The target is an addiction module antidote protein from Pseudomonadota.

Target sequence: MPIQTEPFDAARYLESPEAQAELLSDAFQNGDASYIATTLGVIARARGMTLVAREAGVTREALYRTLSAEGDPKLSTLLGVMKALNISLHAEMRQ

Starting nanobody, numbered sequentially along the chain: QLQLVESGGGLVQPGGSLRLSCEASGSILNIYAMAWYRQAPGKQRELVAWIILRTAINYADSVKGRFTISRDNAKNTVYLQMNSLRPEDTAIYYCAAEQLRRSGYETHWGKGTPVTVSS

The predicted pose of the binder on its target:
């Protein structure tokens, strides 16, 4: 008899906007495109995928595909998602 | 199918250390988070440590400062370094992973590895 267990839900542990912004900053600094897409996907799920897709001007299903390890979001989609999440992009020179 | 295989459990004296490993294999794409749970006899399974993506790490209060979760990106393996072990840490330790599938997010479980902390 299999033991019934509660699903782990990573989004519950990323409720803070500050934690979300920190995670995304790390992804931009240290990740490749796939990692950045995946990171945005986790954050968008924490906000609500339907809401984020609507504000970014894409379908919910397109957003799921685009913000996955196989996804390669267009820059317009990435910026639209970040705007929907109320996250500002800032560039800084290393050193 | 995603498979999770734990190893590194065993018998250790109080104050000792163990390092648990969990290797993910099979359908490994879109694993967003990996976690360690434990279940002691007669108790509910509890979340011990988790890592979301590569860097978002957290711990249960009962293990903070003693346990360290880490991830080897090259091997899809997560580790739990357990130091200063206490009899209260005796449990079966389970690896879990949250993965995005076409139907949504799914949680996958390993079989567990027993840890006994006893004199």

All structures and effects on binding are computed rather than measured, and may be mistaken.

## Design 1: positions 52 and 54

The first edits are I to F at position 52 and R to V at position 54, both in the binder's CDR2. I52 rests against target A10 and L14, while R54 lies on target Y35 and hydrogen-bonds to it through its backbone.

Predicted affinity falls, so the starting design remains the incumbent. The variant has no reliable placement on the target, leaving no contacts to explain the loss.

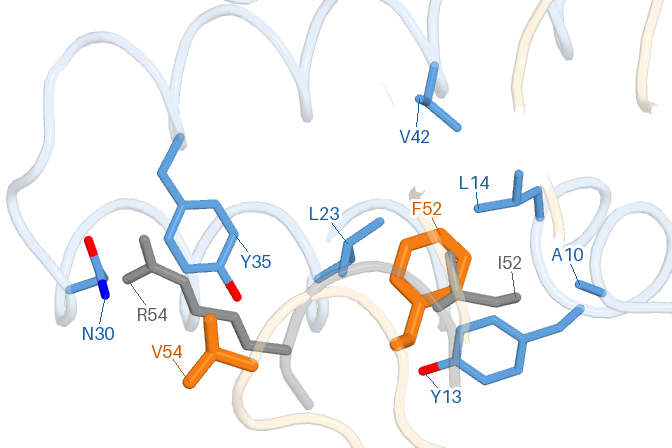
I to F at 52 and R to V at 54 near target A10, L14 and Y35, with old side chains gray, new ones orange and target residues blue. These views use one predicted model apiece and draw its polar contacts as dashes; only those that persist from model to model count as bonds in the text.

## Design 2: positions 53 and 98

Next come L to I at position 53 and E to M at position 98. L53 sits among target L23, Y35 and T39. In CDR3, E98 touches target F8, hydrogen-bonds to the A10 backbone and forms a salt bridge with R45, but also lies against the like-charged D9.

The predicted effect is negative, and neither edit is kept. The binding mode is too uncertain to show which is responsible.

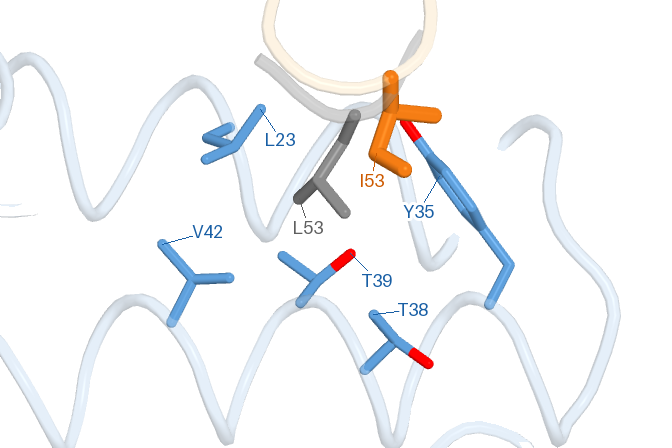
L to I at 53, laid onto the earlier pose beside target L23, Y35 and T39.

## Design 3: positions 98 and 102

E to M at position 98 now accompanies R to Y at position 102. E98 contacts target F8, D9, A10 and R45, whereas R102 has no steady partner.

Predicted affinity rises, making this the incumbent. In a shifted pose, M98 lies on target F8, Y102 reaches target Y64, and binder Y37 hydrogen-bonds to the F8 backbone. Methionine plausibly suits the aromatic F8 while relieving repulsion from D9, though its share cannot be separated from that of Y102.

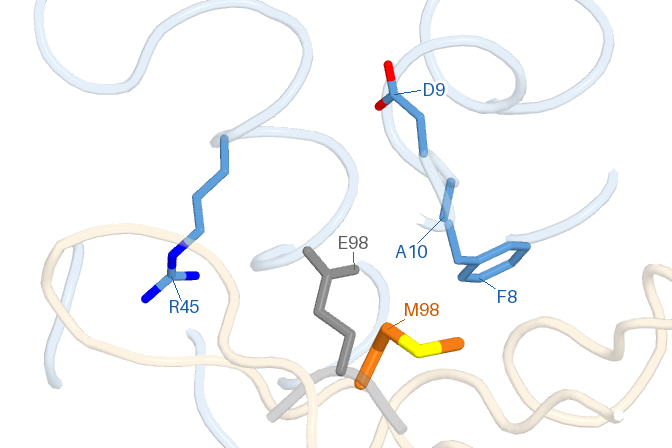
E to M at 98, with target F8, D9, A10 and R45.

## Design 4: positions 30 and 102

The edits are N to L at position 30, in CDR1, and Y to W at position 102. Binder N30 hydrogen-bonds to target E70 and the A69 backbone, and Y102 leans on target Y64.

The incumbent stays, as the predicted effect is negative. The binder moves, bringing L30 to target Y35 and T38, and W102 to target G41, R45 and Y64. Leucine cannot make asparagine's side-chain hydrogen bonds, which may release CDR1 from the target's A69 loop.

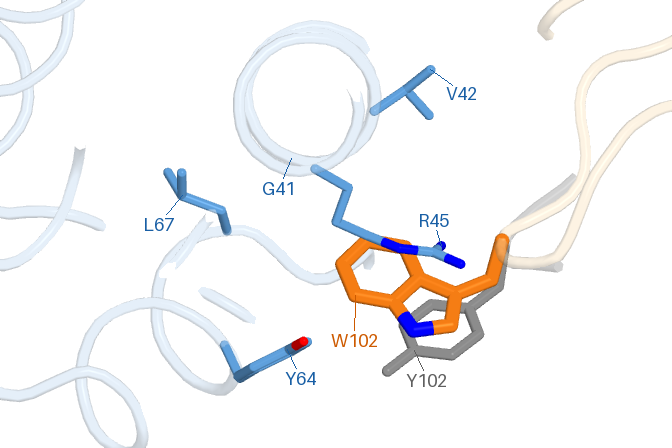
Y to W at 102 near target G41, R45 and Y64, with the old binder laid onto the new pose.

## Design 5: positions 54 and 105

Here R to K at position 54 joins Y to R at position 105. R54 contacts target Y35, and Y105 lies against target R45.

Predicted affinity falls sharply, and both edits are dropped. No dependable pose emerges, so repulsion between the new R105 and target R45 is only a guess at the cause.

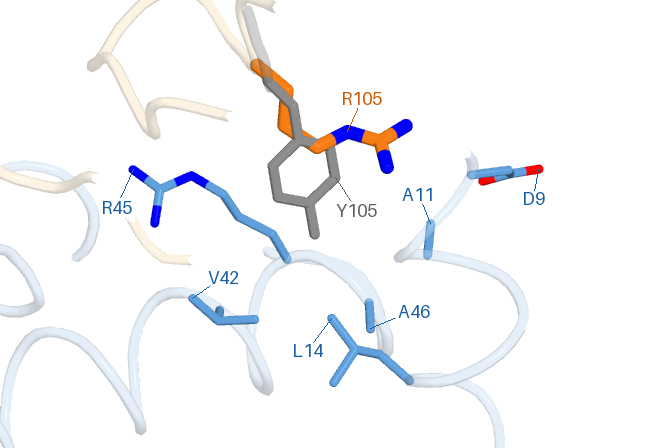
Y to R at 105, laid onto the earlier pose near target V42, R45 and A46.

## Design 6: positions 32 and 102

Two tyrosines change: Y to H at position 32 and Y to V at position 102. Y32 touches target A10 and V42, and Y102 touches target Y64.

The predicted effect is strongly negative, leaving the incumbent in place. Both replacements offer less nonpolar surface, which may matter, but there is no trustworthy complex to check.

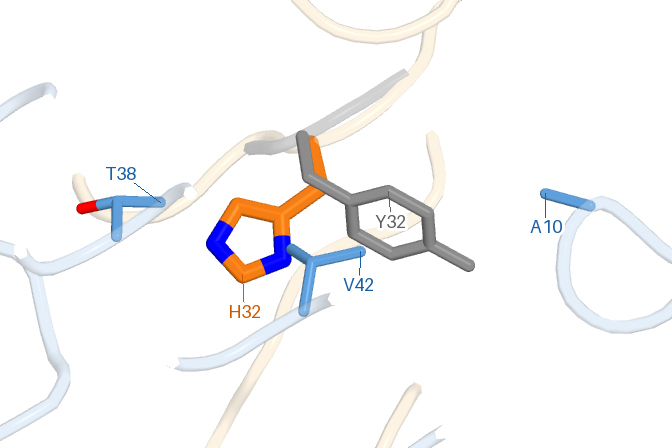
Y to H at 32, laid onto the earlier pose beside target A10, T38 and V42.

## Design 7: positions 30 and 32

CDR1 takes N to D at position 30 and Y to F at position 32. Binder N30 bonds to target E70 and the A69 backbone, while Y32 meets target A10 and V42.

The predicted effect is positive, and both edits carry forward. D30 keeps the A69 bond but loses the one to the acidic E70. F32 now contacts target L14 and V42. Shedding the hydroxyl probably suits that hydrophobic patch, although neither edit is tested alone.

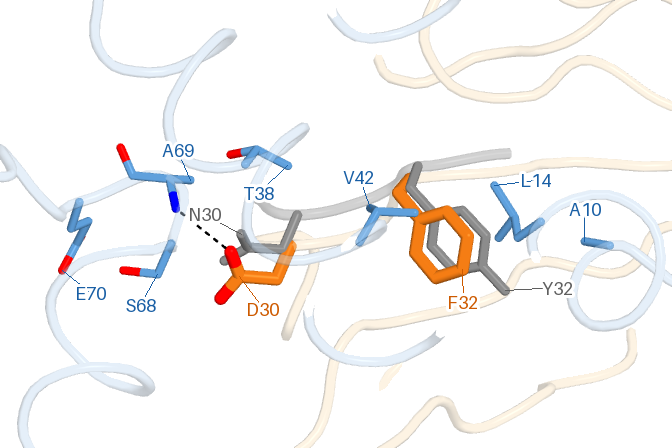
N to D at 30 and Y to F at 32, with target L14, V42, A69 and E70.

## Design 8: positions 53, 55 and 104

This design combines L to I at position 53, T to R at position 55 and G to Y at position 104. L53 touches target L23, Y35 and T39, T55 hydrogen-bonds to target D26, and the G104 backbone bonds to target R45.

Predicted affinity falls steeply, so the incumbent stands. R55 finds a salt bridge with target E22 but leaves D26, I53 loses L23, and Y104 only grazes R45. Binder R54 also loses its bond to Y35. One new charge pair apparently cannot repay these losses.

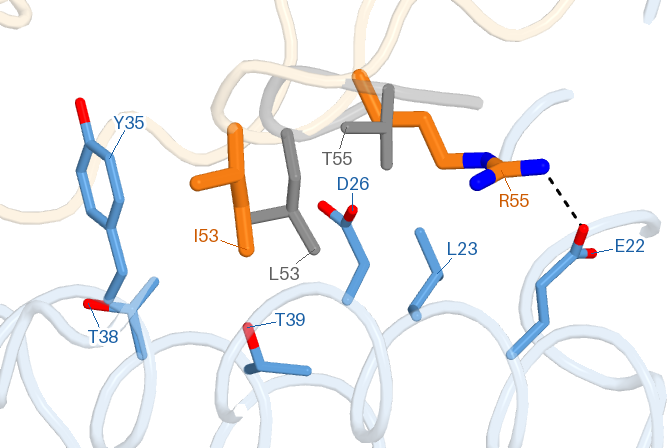
L to I at 53 and T to R at 55, with target E22, L23, D26 and Y35.

## Design 9: positions 29 and 102

Phenylalanine enters twice, as L to F at position 29 and Y to F at position 102. In the incumbent, L29 touches target E70, while Y102 contacts target R60 and Y64 and hydrogen-bonds to E61.

The predicted effect is negative, and the edits are set aside. The pose changes, with F29 on target N30, D32 and Y35, and F102 among target G41, R45, Y64, L67 and S68. The rearrangement may cost more than it gains, since binder F32, I52 and L53 lose target V42, A10 and Y35, respectively.

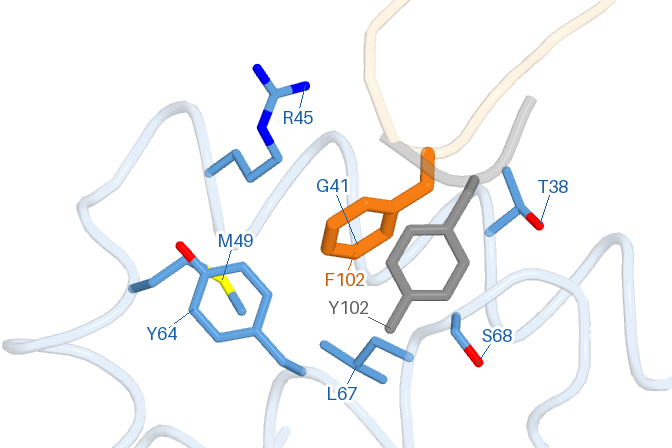
Y to F at 102 near target R45, Y64 and L67, with the old binder laid onto the new pose.

## Design 10: positions 32 and 104

F to L at position 32 comes with G to W at position 104. F32 covers target L14 and V42, and G104 offers its backbone to target R45.

There is a large fall in predicted affinity, and the incumbent holds. L32 touches target A10 and V42, W104 finds no lasting contact, and binder Y105 loses its hydrogen bonds to the backbone of target V42 and A46. As in design 8, bulk at 104 may distort this stretch of CDR3.

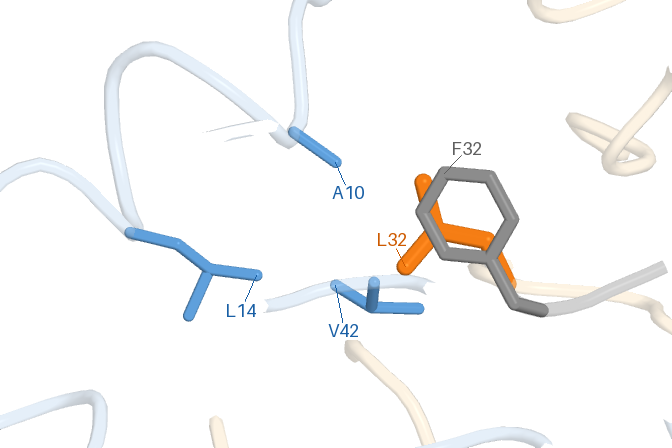
F to L at 32, with target A10, L14 and V42.

## Design 11: positions 32 and 52

The edits are F to V at position 32 and I to Y at position 52. F32 contacts target L14 and V42, and I52 contacts target A10, Y13 and L14.

Predicted affinity falls, and neither is retained. V32 keeps only V42, while Y52 gains V42 but gives up Y13. A ring at 52 seems a poor substitute for one at 32, perhaps because it meets the shared patch from another direction.

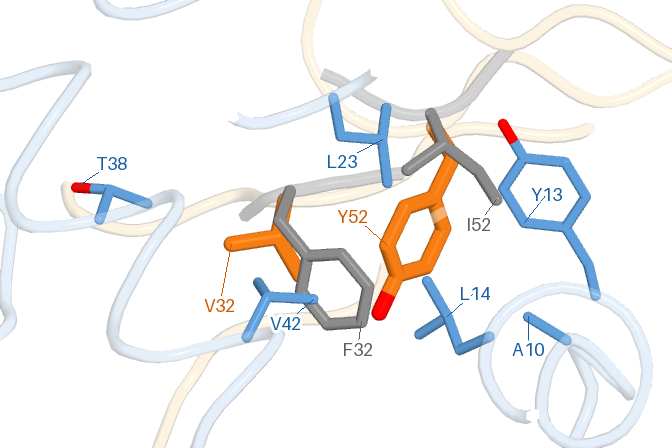
I to Y at 52 and F to V at 32, with target A10, Y13, L14 and V42.

## Design 12: positions 29 and 53

Two leucines change: L to V at position 29 and L to I at position 53. L29 rests on target E70, and L53 on target L23, Y35 and T39.

With a negative predicted effect, the incumbent is unchanged. The binder shifts, V29 has no steady partner, and I53 touches target D26 instead. Every design with I53 has lost ground, suggesting that branching near the backbone fits poorly here, though other edits always accompany it.

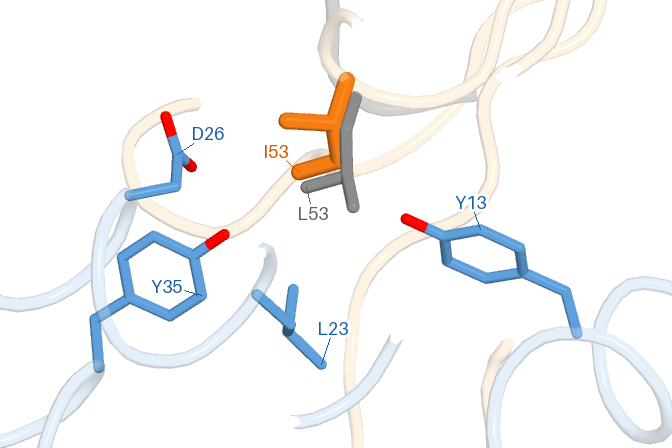
L to I at 53 near target L23, D26 and Y35, with the old binder laid onto the new pose.

## Design 13: positions 30 and 101

D to N at position 30 restores the original residue, alongside R to Y at position 101. D30 bonds to the backbone of target A69, and R101 uses its own backbone to bond to target R45.

Predicted affinity rises, giving a new incumbent. Binder N30 keeps the A69 bond, touches target S68 and regains the E70 bond. Y101 only brushes R45, which now bonds to the backbone of binder Y102. A neutral amide probably suits E70 better than another acid, but Y101 may also contribute.

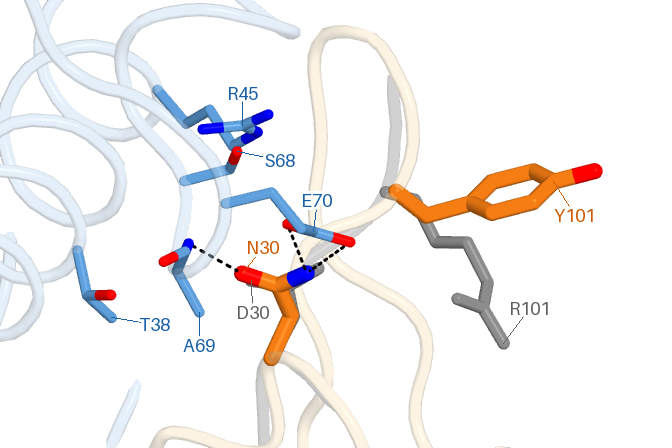
D to N at 30 and R to Y at 101, with target R45, S68, A69 and E70.

## Design 14: positions 101, 102 and 103

CDR3 receives Y to W at position 101, Y to R at position 102 and S to D at position 103. Y101 skims target R45, Y102 contacts target Y64 and bonds to R45 through its backbone, and S103 touches target M49.

The predicted effect is positive, and all three edits join the incumbent. W101 and R102 reproduce their predecessors' contacts, while D103 keeps M49 and adds a salt bridge to target R60. That charge pair is the likeliest explanation, though no design isolates it.

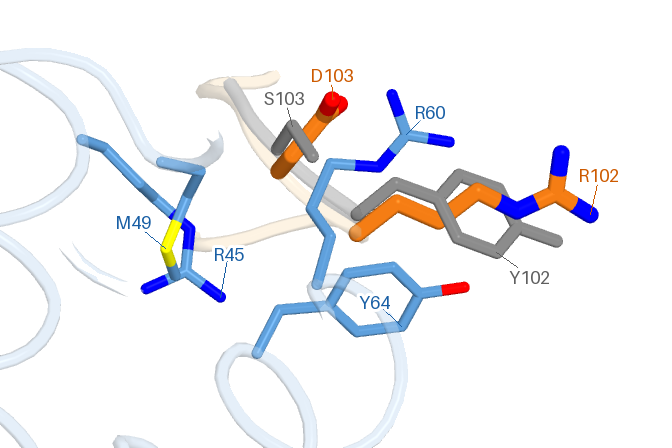
S to D at 103 and Y to R at 102, with target R45, M49, R60 and Y64.

## Design 15: positions 52, 103 and 105

The edits are I to A at position 52, D to R at position 103 and Y to R at position 105. I52 touches target A10, Y13 and L14, and D103 pairs with target R60. Y105 lies on target L14 and R45 and bonds to the V42 and A46 backbone.

Predicted affinity falls far below that of the incumbent, which stays. Without a credible pose the cause is uncertain, but alanine removes hydrophobic surface and both arginines could face positive target residues.

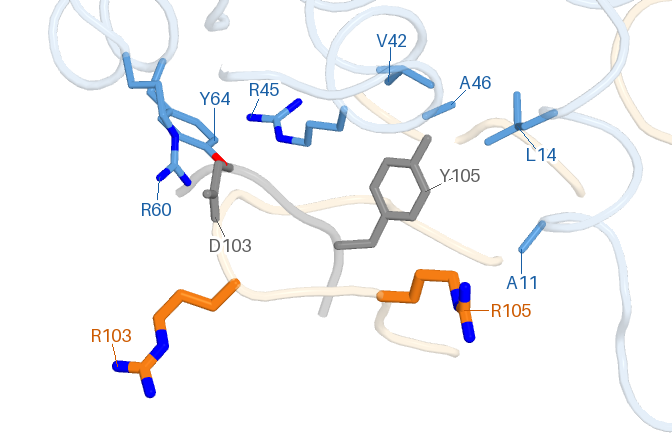
Y to R at 105 and D to R at 103, laid onto the earlier pose near target R45 and R60.

## Design 16: positions 98, 101 and 105

M to E at position 98 and W to R at position 101 come with Y to S at position 105. M98 touches target F8, W101 grazes target R45, and Y105 spans target L14, V42, R45 and A46.

The predicted effect is heavily negative, and nothing carries forward. E98 still meets F8 and the R101 backbone bonds to R45, but S105 makes no stable contact. Serine is probably too short to replace tyrosine, and the acid returning to 98 may add to the cost.

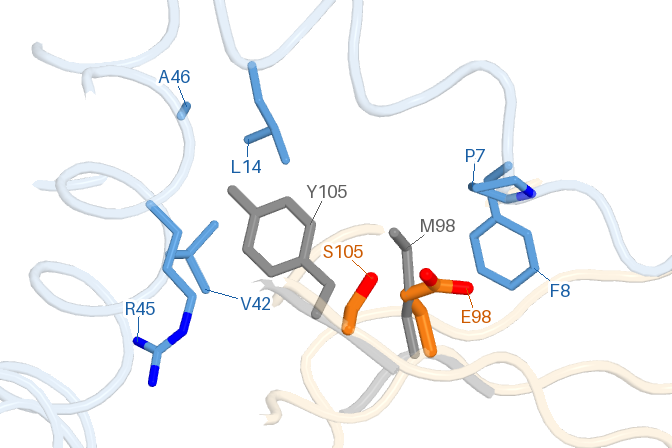
Y to S at 105 and M to E at 98, with target F8, L14, V42, R45 and A46.

## Design 17: positions 54 and 98

R to V at position 54 is paired with M to F at position 98. R54 lies on target Y35 and hydrogen-bonds both to it and to the backbone of target N30. M98 rests on target F8.

Predicted affinity falls a long way, and the incumbent remains. F98 still touches F8, but V54 scarcely reaches Y35, and binder F32 and Y105 both lose target L14. Valine likely lacks the reach needed at 54, and the ring at 98 may displace its neighbours.

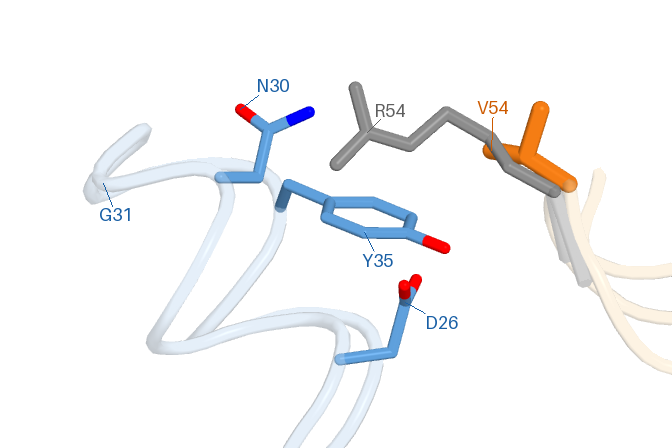
R to V at 54, with target D26, N30, G31 and Y35.

## What the target wants

Design 14 is the best overall, with predicted affinity far above the start. It differs by Y to F at 32, E to M at 98, R to W at 101 and S to D at 103.

Final sequence: QLQLVESGGGLVQPGGSLRLSCEASGSILNIFAMAWYRQAPGKQRELVAWIILRTAINYADSVKGRFTISRDNAKNTVYLQMNSLRPEDTAIYYCAAMQLWRDGYETHWGKGTPVTVSS

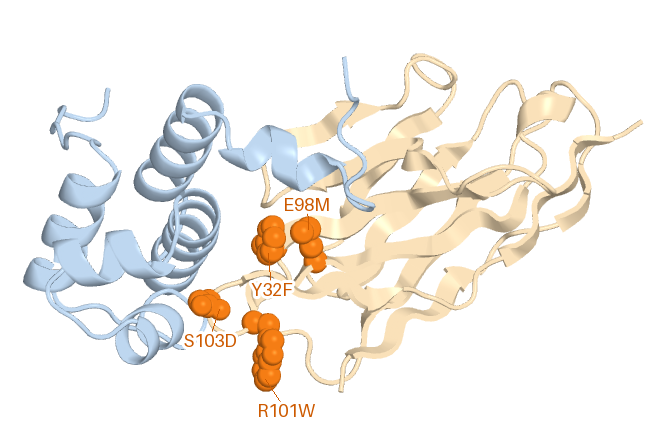
The whole final complex, with the target pale blue, the binder pale orange and side chains that differ from the start as orange spheres.

Because edits always come in groups, each preference is an inference. The predictions favor hydrophobic cover for target F8, A10, Y13, L14 and V42. Binder A33, A35, Y37, W50 and a flexible, neutral M98 surround F8, while phenylalanine at 32 and isoleucine at 52 cover the adjoining patch. Around target Y35, they favor leucine at 53 and a long arginine at 54.

At the polar contacts, they favor asparagine at binder position 30 for target A69 and E70, and an acid at 103 facing target R60. Glycine at 104 presents its backbone to target R45, and tyrosine at 105 supplies both a ring and hydrogen bonds to that helix. W101 makes little contact, so its value is unclear.

The predictions argue against bulk at 104, serine or arginine at 105, isoleucine at 53, and smaller side chains at 32 or 54. They also disfavor new contacts that come at the expense of the binder's hold on target Y35, V42 and the A69 loop.